Side-chain edits in a minibinder against a phosphoribulokinase/uridine kinase domain-containing protein

The target is a phosphoribulokinase/uridine kinase domain-containing protein from Rhodobacterales.

Target sequence: MSDRILAGLALRAEAGDPEASRLLAQRLAGNPLMRALFGADADRLADHLQGFNALLPVYRAAMADLGLPEPQDAYLFDLILPLTRFFRQRIPAGRAPYLIGLAGGPGAGKTTLSRLLSCCLQAMIAPAPRCLSLSIDDFYRPKEERLRRGFKWRTLPGTHDTERMADVLAALDRPGTGTLTVPRYDLGRDVPRADEVVSGKPDICIFDGAMVGSPLPGYDRLARRLDFLIFLDLPTPLLKRWRFERERKLRAASDGTVGFPEEVMQAFWDEALGPSIANWVAPNAARADLVLSIDAGRRVTAVRQPQLCPTGTHV

Starting binder, 65 residues: MISIDSFKEYLKMFLDKIKNGNNMTKEFKKQIKNHLRYQAKELREKYGDIGLSEEEQKFLDSDDF

The predicted pose of the binder on its target:
Amino acid sequence: MSDRILAGLALRAEAGDPEASRLLAQRLAGNPLMRALFGADADRLADHLQGFNALLPVYRAAMADLGLPEPQDAYLFDLILPLTRFFRQRIPAGRAPYLIGLAGGPGAGKTTLSRLLSCCLQAMIAPAPRCLSLSIDDFYRPKEERLRRGFKWRTLPGTHDTERMADVLAALDRPGTGTLTVPRYDLGRDVPRADEVVSGKPDICIFDGAMVGSPLPGYDRLARRLDFLIFLDLPTPLLKRWRFERERKLRAASDGTVGFPEEVMQAFWDEALGPSIANWVAPNAARADLVLSIDAGRRVTAVRQPQLCPTGTHV
Amino acid sequence: MISIDSFKEYLKMFLDKIKNGNNMTKEFKKQIKNHLRYQAKELREKYGDIGLSEEEQKFLDSDDF
């Protein structure tokens, strides 16, 4: 279904068109994420439709700000809105911060999902929550230190300053309303940026990265602190394609001043990214609360809940 | 700097991955081994003997896999 058709159906259904309503209810009934998150209520169109039509302008503005001319209204309807509605119901009042982990291989679209989910949560929850986005990549050790430690490339376990990650997590949990200082990293130039001072305690923190949820020493404190872990499960060839496309776009936008040439990017893939996916990233899907299988069209094709605890029967 | 116990746990996980892992290129393994050597050197400088097994010590001392 094209994006222009979907938005038109949503307006027609809100206006009471029974055929538009039937088609959209059928879409919800066929959505594995809606079934996983809402069970018997997965095909209840009214609340979903109201959320979609209310969020669509804010969502499209956020997509434009990200420079994503292709992001589809279907991505809101089928993925971002289900997650937004789910977390609205799940995040407890007065318990802050709520930490959402977002894991998956390089090229999975973690940063895009994190920013769109944050934007939609802020628009749907009243009063608007304070959101903090963190990436495990913000904690990279400077290049000279990584080289002294024996790394040629980023991404590998040990390339991050996990002691500082632990300090930031402890600060998030400290009582009171004090400030929080977090690192930021310029991935394109491969240098630290100025630390960010966050005034006040966030209500929601989304922490993304390939190693989020990892049991490896140094990363395991973050894994234990997460309130919810989402794993984006994409086929490795698709991850490679999208990661290389991102690098090409980075080079084009900078006239070649940042981003790896294809030959260098291929070496980075072979010597770090590919093996890391196979050995340390993909196995962490089993640790997630929610595993989303995503195809080349950015559609959720399957959902797993590996951490759902069986207490005899699920009632 | 990580603890001795955390270092030994990480080393064990990597040794298991070398035996059973997929898509393990020589340069990928070299980077992880060199980092483990760096950590072992730091720990030895601070604590002296850190209690590595013969297998662990042979792995760190060798350039082979």

The site spans the target's Arg148 to Gly158, Glu163, the loop containing Leu216 and Pro217, and a largely helical stretch from Asp270 to Trp280. The binder meets it with its N-terminus, its first two helices and the loop between them. All structures and outcomes here are computer predictions, and none has been measured. Each candidate is made from the running best, initially the starting binder, and is compared with it.

Candidate 1. The edit is Thr25→Val, in the binder's loop between helices 1 and 2, where threonine hydrogen-bonds to the backbone of the target's Asp270. In this binder, the edit does not appreciably alter predicted binding, and it is not kept. Valine only grazes the target's Asp270, Glu271 and Pro275, and the backbone hydrogen bond from binder Asn22 to target Asn279 also disappears. Valine resembles threonine in shape but has no hydroxyl, so the result suggests that the bond to Asp270 contributes little.

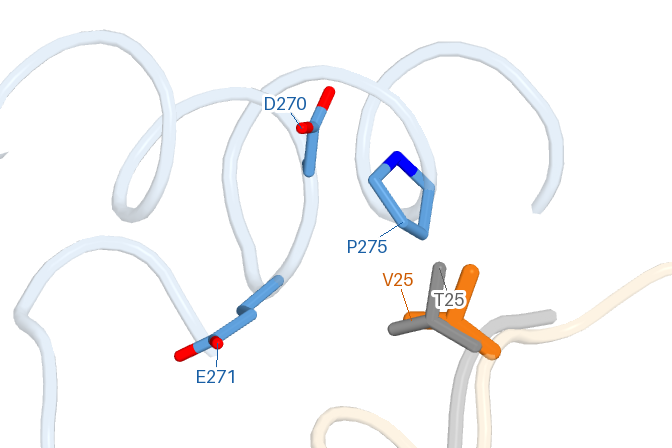
Thr25→Val beside the target's Asp270, Glu271 and Pro275, with the old side chain in gray, the new one in orange and target residues in blue. In every panel, a dashed line is a polar contact in that particular model; the discussion ignores those that don't recur across predictions.

Candidate 2. The edit is Gln31→Asp, in binder helix 2. Glutamine lies against the target's Phe151, Lys152 and Leu156 and hydrogen-bonds to the backbones of Lys152, Trp153 and Glu271. The predicted outcome for engagement of the target is a large loss, and glutamine stays. Aspartate retains only the Leu156 contact, and binder Asn22 and Thr25 lose their hydrogen bonds as well. Being shorter and unable to donate hydrogen bonds, aspartate probably cannot bridge the two target segments as the amide does.

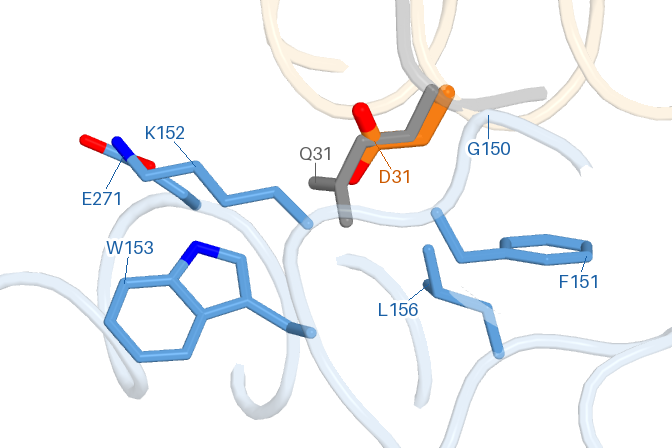
Gln31→Asp with the target's Gly150, Phe151, Lys152, Trp153, Leu156 and Glu271.

Candidate 3. The edits are Ser6→Asp in binder helix 1 and Asn22→Gly in the following loop. Serine skims the target's Pro217, while asparagine makes a backbone hydrogen bond to the target's Asn279. Assessed for binding to the target, this variant is predicted to bind about as strongly as the running best, which stands. Asp6 rests against Pro217, and Gly22 has no lasting target contact. Either both changes matter little or a gain offsets a loss.

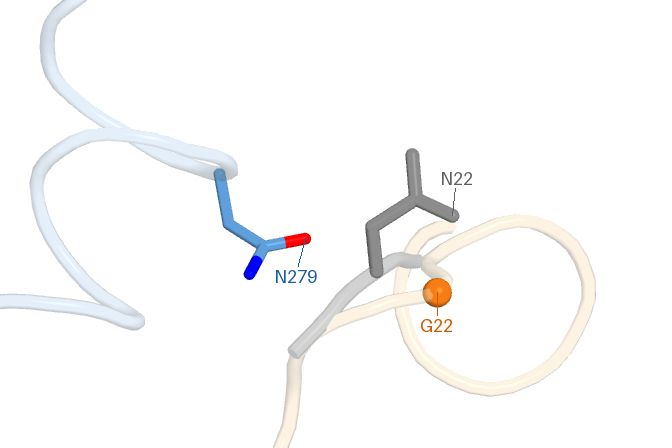
Asn22→Gly beside the target's Asn279.

Candidate 4. The edit is Phe14→Tyr, in binder helix 1, where the phenyl ring lies against the target's Trp280. The binder with this edit is predicted to outbind the running best and takes its place. Tyrosine keeps the Trp280 contact, as suits a similar aromatic ring, and makes no new hydrogen bond to the target. The contacts therefore leave the gain unexplained.

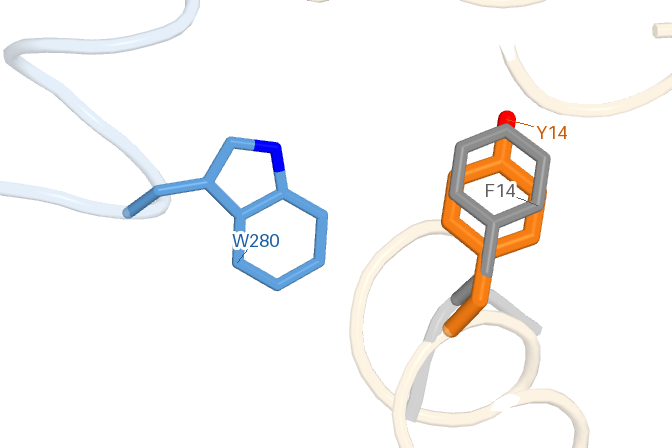
Phe14→Tyr beside the target's Trp280.

Candidate 5. The edits are Met1→Leu and Ile2→Leu, at the binder's N-terminus. Met1 makes a backbone hydrogen bond to the target's Glu163, which Ile2 only brushes. Given these edits, the binder will likely bind the target worse, according to the model, so neither is kept. Leu1 is left with a marginal Glu163 contact, and Leu2 has no persistent partner. The new side chains may shift the terminus and so break its backbone bond, although neither edit can be blamed individually.

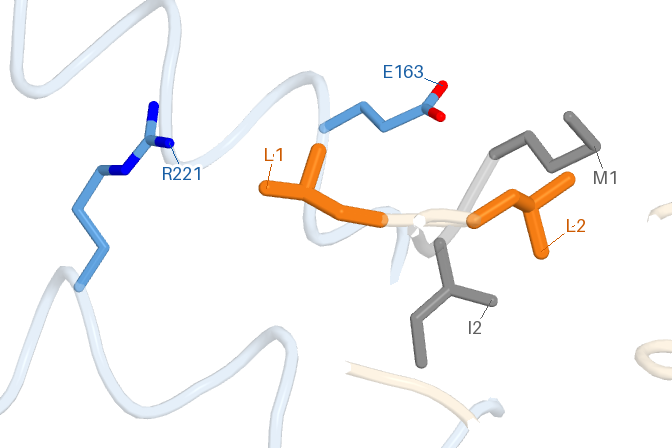
Met1→Leu and Ile2→Leu near the target's Glu163 and Arg221, with the old binder superimposed on the new pose.

Candidate 6. The edit is Tyr38→Leu, in binder helix 2, where the ring rests on the target's Arg148 and Arg149. In this binder, the edit reduces predicted binding, and tyrosine is retained. Leucine reaches only Arg149. Three other contacts along the helix also disappear: those of binder Gln31, Asn34 and His35 with target Phe151, Gly150 and Gly158, respectively. A broad aromatic ring suits the long, flat-ended side chain of arginine, and it may also hold this helix against the target loop.

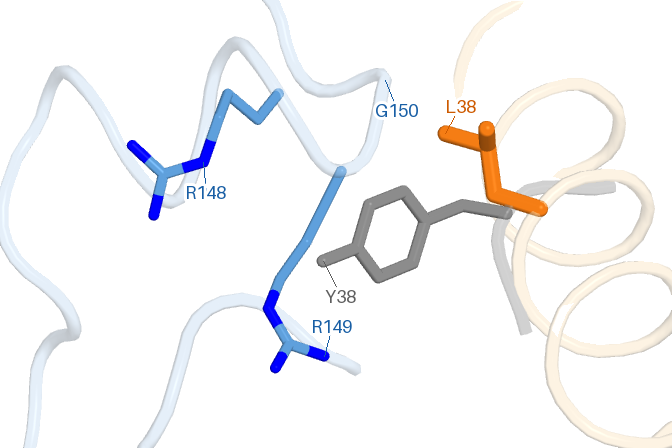
Tyr38→Leu with the target's Arg148, Arg149 and Gly150.

Candidate 7. The edits are Tyr10→Phe in binder helix 1 and Phe28→Tyr in helix 2. In the running best, Tyr10 contacts the target's Leu216 and Pro217, and Phe28 sits among the target's Leu156, Glu271, Pro275, Ser276 and Trp280. The predicted outcome for engagement of the target is an improvement, and both edits join Tyr14 in the new running best. Phe10 keeps both partners and adds Pro157. Tyr28 packs against Leu156, Glu271, Ala272, Pro275 and Ser276 and hydrogen-bonds to Ser276 and Trp280. Elsewhere, binder Ile2 gains a backbone hydrogen bond to target Glu163, and binder Met24 meets Trp280. Binder Thr25 and His35 each lose a hydrogen bond to the target backbone. Plausibly, a hydroxyl leaves a nonpolar patch while another is placed where it has polar partners, but the credit cannot be divided between the edits.

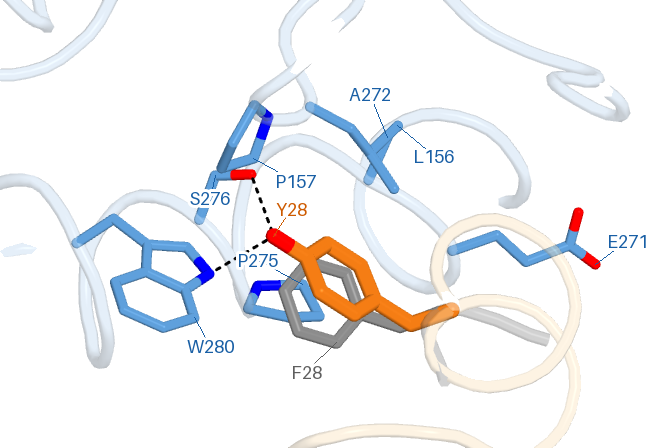
Phe28→Tyr with the target's Leu156, Pro157, Glu271, Ala272, Pro275, Ser276 and Trp280.

Candidate 8. The edit is Ile2→Glu, at the N-terminal binder position whose backbone now hydrogen-bonds to the target's Glu163. When its binding to the target is assessed, the variant is predicted to bind about as strongly as the running best, and it is not adopted. Glutamate preserves the backbone bond and forms salt bridges with the target's Arg141 and Arg149, but also places a negative charge near Glu163. Attraction and repulsion may cancel, or these charge pairs may simply be weak.

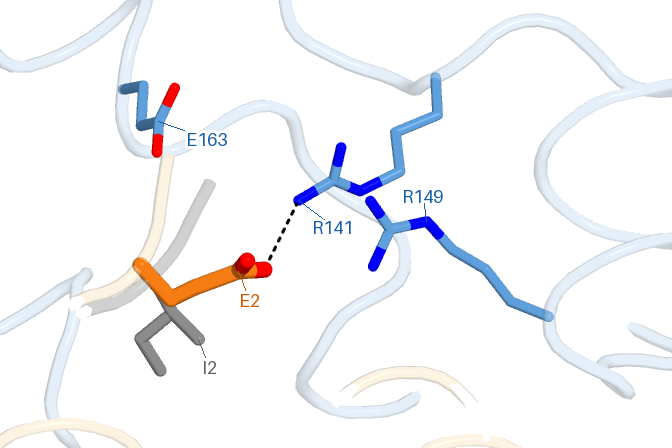
Ile2→Glu with the target's Arg141, Arg149 and Glu163.

Candidate 9. The edits are Asn22→Lys in the binder loop and Glu54→Lys in helix 3. Asn22 now makes only glancing contact with the target's Asn279, and Glu54 has no regular target partner. The binder with these edits roughly matches the running best in predicted binding, so both are set aside. Lys22 restores the backbone hydrogen bond to Asn279, while Lys54 stays off the interface. As in candidates 1 and 3, that bond appears to have little influence.

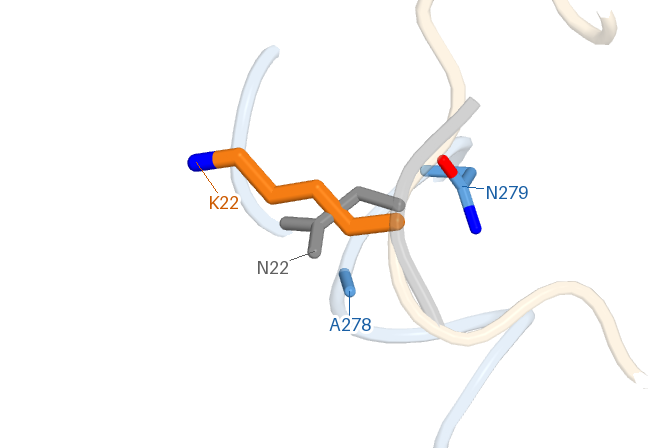
Asn22→Lys beside the target's Ala278 and Asn279.

Candidate 10. The edits are Ile2→Glu and, in binder helix 1, Glu9→Ile. Ile2 bonds through its backbone to the target's Glu163, and Glu9 leans on the target's Pro217. With these edits, the binder is expected to bind the target much as before, and the running best is unchanged. Glu2 keeps the backbone bond and Ile9 keeps the proline contact, so a more hydrophobic residue at position 9 brings no evident benefit. The salt bridges of candidate 8 do not recur, which suggests that they are loosely held.

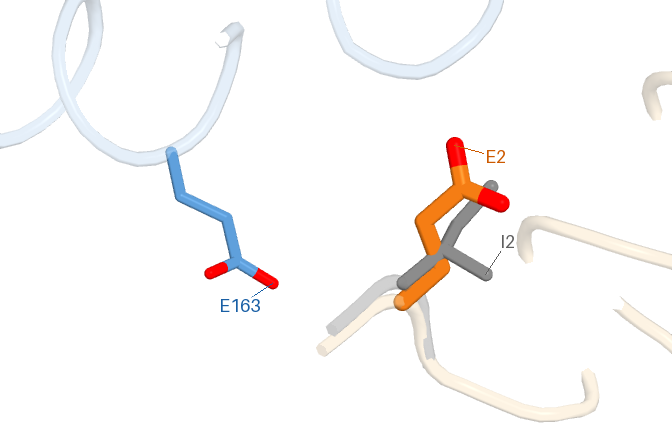
Ile2→Glu beside the target's Glu163.

Candidate 11. The edits are Ile2→Glu and Asn22→Lys, replacing the binder residues that respectively bond to the target's Glu163 and graze its Asn279. In this binder, the pair leaves predicted binding essentially unaltered and is not carried forward. Glu2 now hydrogen-bonds to the target's Thr162 instead of Glu163, and Lys22 again makes the backbone bond to Asn279. The shifting partners of Glu2 point to a mobile terminus.

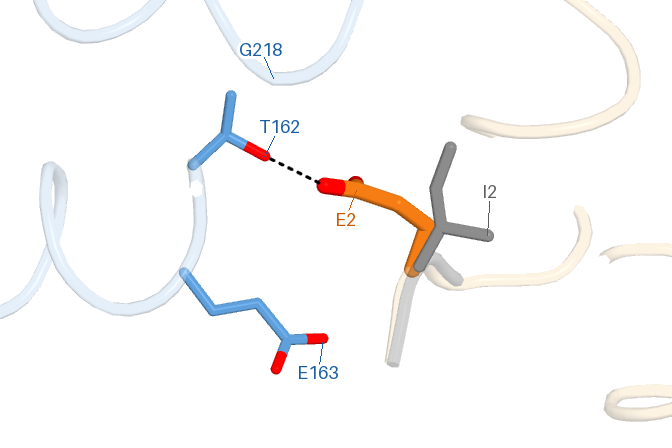
Ile2→Glu with the target's Thr162, Glu163 and Gly218.

Candidate 12. The edits are Asn22→Lys and, in binder helix 2, Arg44→Lys. Asn22 lightly touches the target's Asn279, and Arg44 makes no sustained target contact. The predicted outcome for engagement of the target is no clear change, and neither edit is retained. Lys22 adds packing against the target's Ala278 to its backbone bond with Asn279, while Lys44 conserves the charge and gains no partner. The extra contact is probably too peripheral to matter.

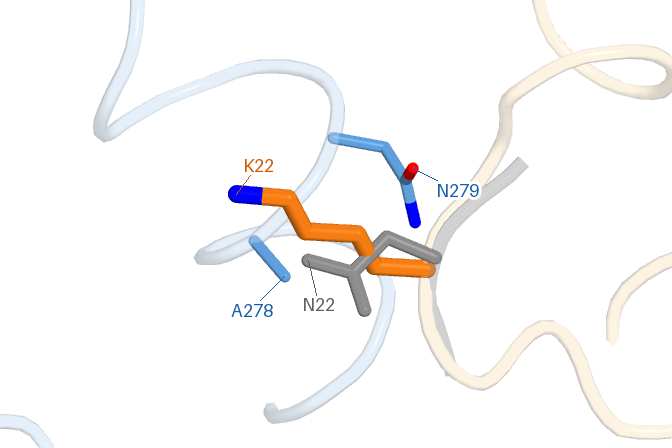
Asn22→Lys with the target's Ala278 and Asn279.

Candidate 13. The edits are Glu9→Leu in binder helix 1 and Glu27→Gln in helix 2. Glu9 touches the target's Pro217, and Glu27 lies against the target's Glu271, bringing like charges together. Assessed against the target, the variant is predicted to bind about as strongly as the running best, which remains in place. Leu9 still contacts Pro217, and Gln27 touches both Lys152 and Glu271 without the repulsion. That repulsion may be mild, perhaps because water or the target's nearby Lys152 screens it.

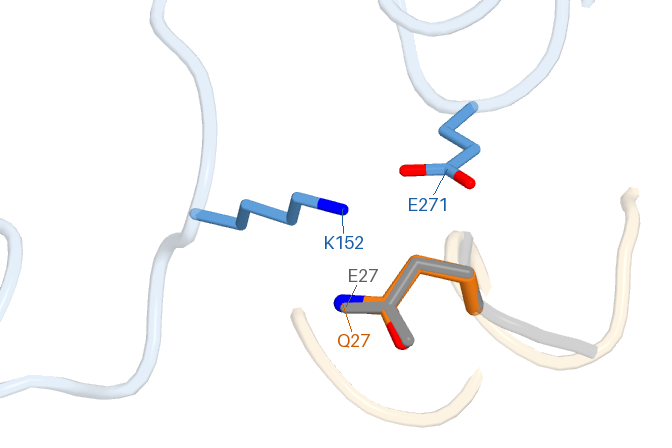
Glu27→Gln with the target's Lys152 and Glu271.

Candidate 14. The edit is Tyr38→Asp, replacing the ring in binder helix 2 that covers the target's Arg148 and Arg149. The binder with this edit is predicted to underperform the running best by a wide margin, and it is discarded. Aspartate forms a salt bridge with Arg148 but loses the packing against both arginines. Together with candidate 6, this suggests that a broad contact surface matters more here than complementary charge.

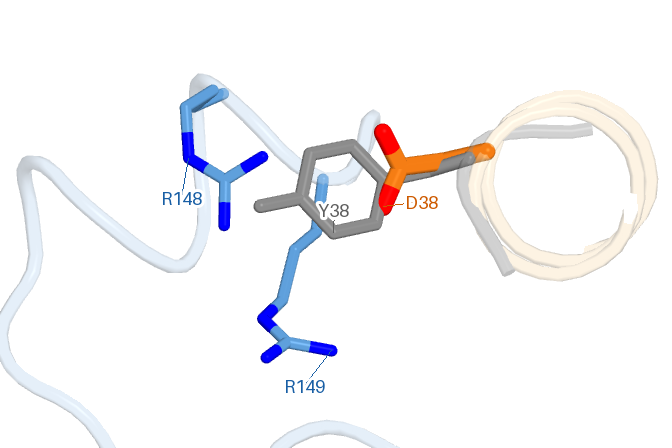
Tyr38→Asp with the target's Arg148 and Arg149.

Candidate 15. The edits are Glu9→Arg in binder helix 1 and Glu42→Asp in helix 2. Glu9 rests on the target's Pro217, and Glu42 just reaches the target's Arg149. If given these edits, the binder is expected to bind the target about equally well, so they are not taken up. Arg9 keeps the Pro217 contact and adds a salt bridge to the target's Asp220, while Asp42 loses touch with the target. Binder Thr25 regains its hydrogen bond to the backbone of target Asp270. Every residue tried at position 9 contacts the proline, which may explain that position's tolerance.

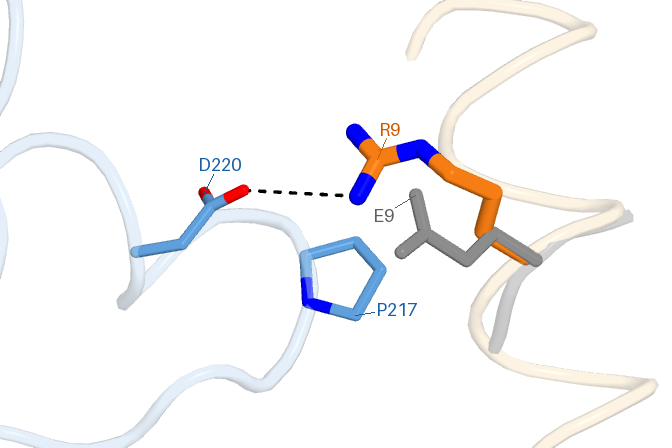
Glu9→Arg with the target's Pro217 and Asp220.

The overall best is candidate 7, carrying Tyr10→Phe, Phe14→Tyr and Phe28→Tyr. It is predicted to bind better than the starting design, and its interface is modelled with confidence.

Final binder: MISIDSFKEFLKMYLDKIKNGNNMTKEYKKQIKNHLRYQAKELREKYGDIGLSEEEQKFLDSDDF

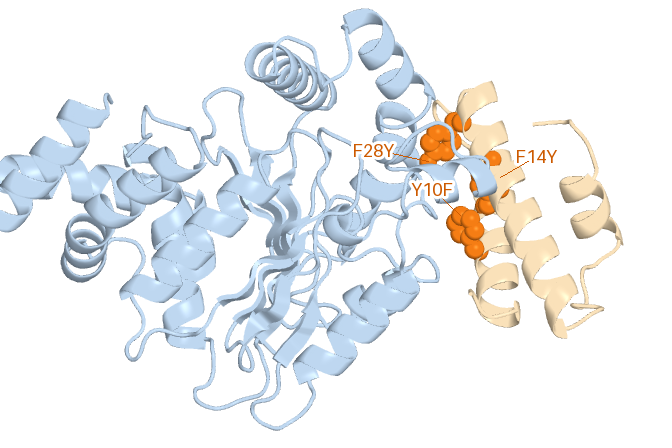
The final complex, with the target in pale blue, the binder in pale orange and side chains that differ from the start as orange spheres.

For this target, the predictions favor a binder anchored by helix 2. Binder position 31 suits a glutamine amide that reaches the backbones of the target's Lys152, Trp153 and Glu271, and position 38 suits an aromatic ring across the target's Arg148 and Arg149. Favored as a pair are Phe10, on the nonpolar patch of target Pro157, Leu216 and Pro217, and Tyr28, hydrogen-bonded to target Ser276 and Trp280. Tyrosine is also preferred over phenylalanine at binder position 14, although it has no steady target contact in the final model. The binder's Met13, Lys17, Met24, Ile32, Asn34 and His35 contribute contacts but are untested.

The predictions argue against aspartate at binder position 31, leucine or aspartate at 38, and leucine at both 1 and 2. Binder positions 9, 22, 25 and 27 tolerate the replacements tried, and new salt bridges from positions 2 and 9 bring no predicted gain. Overall, they favor fitted aromatic rings and well-placed hydrogen bonds in the core of the site over added charge at its edges.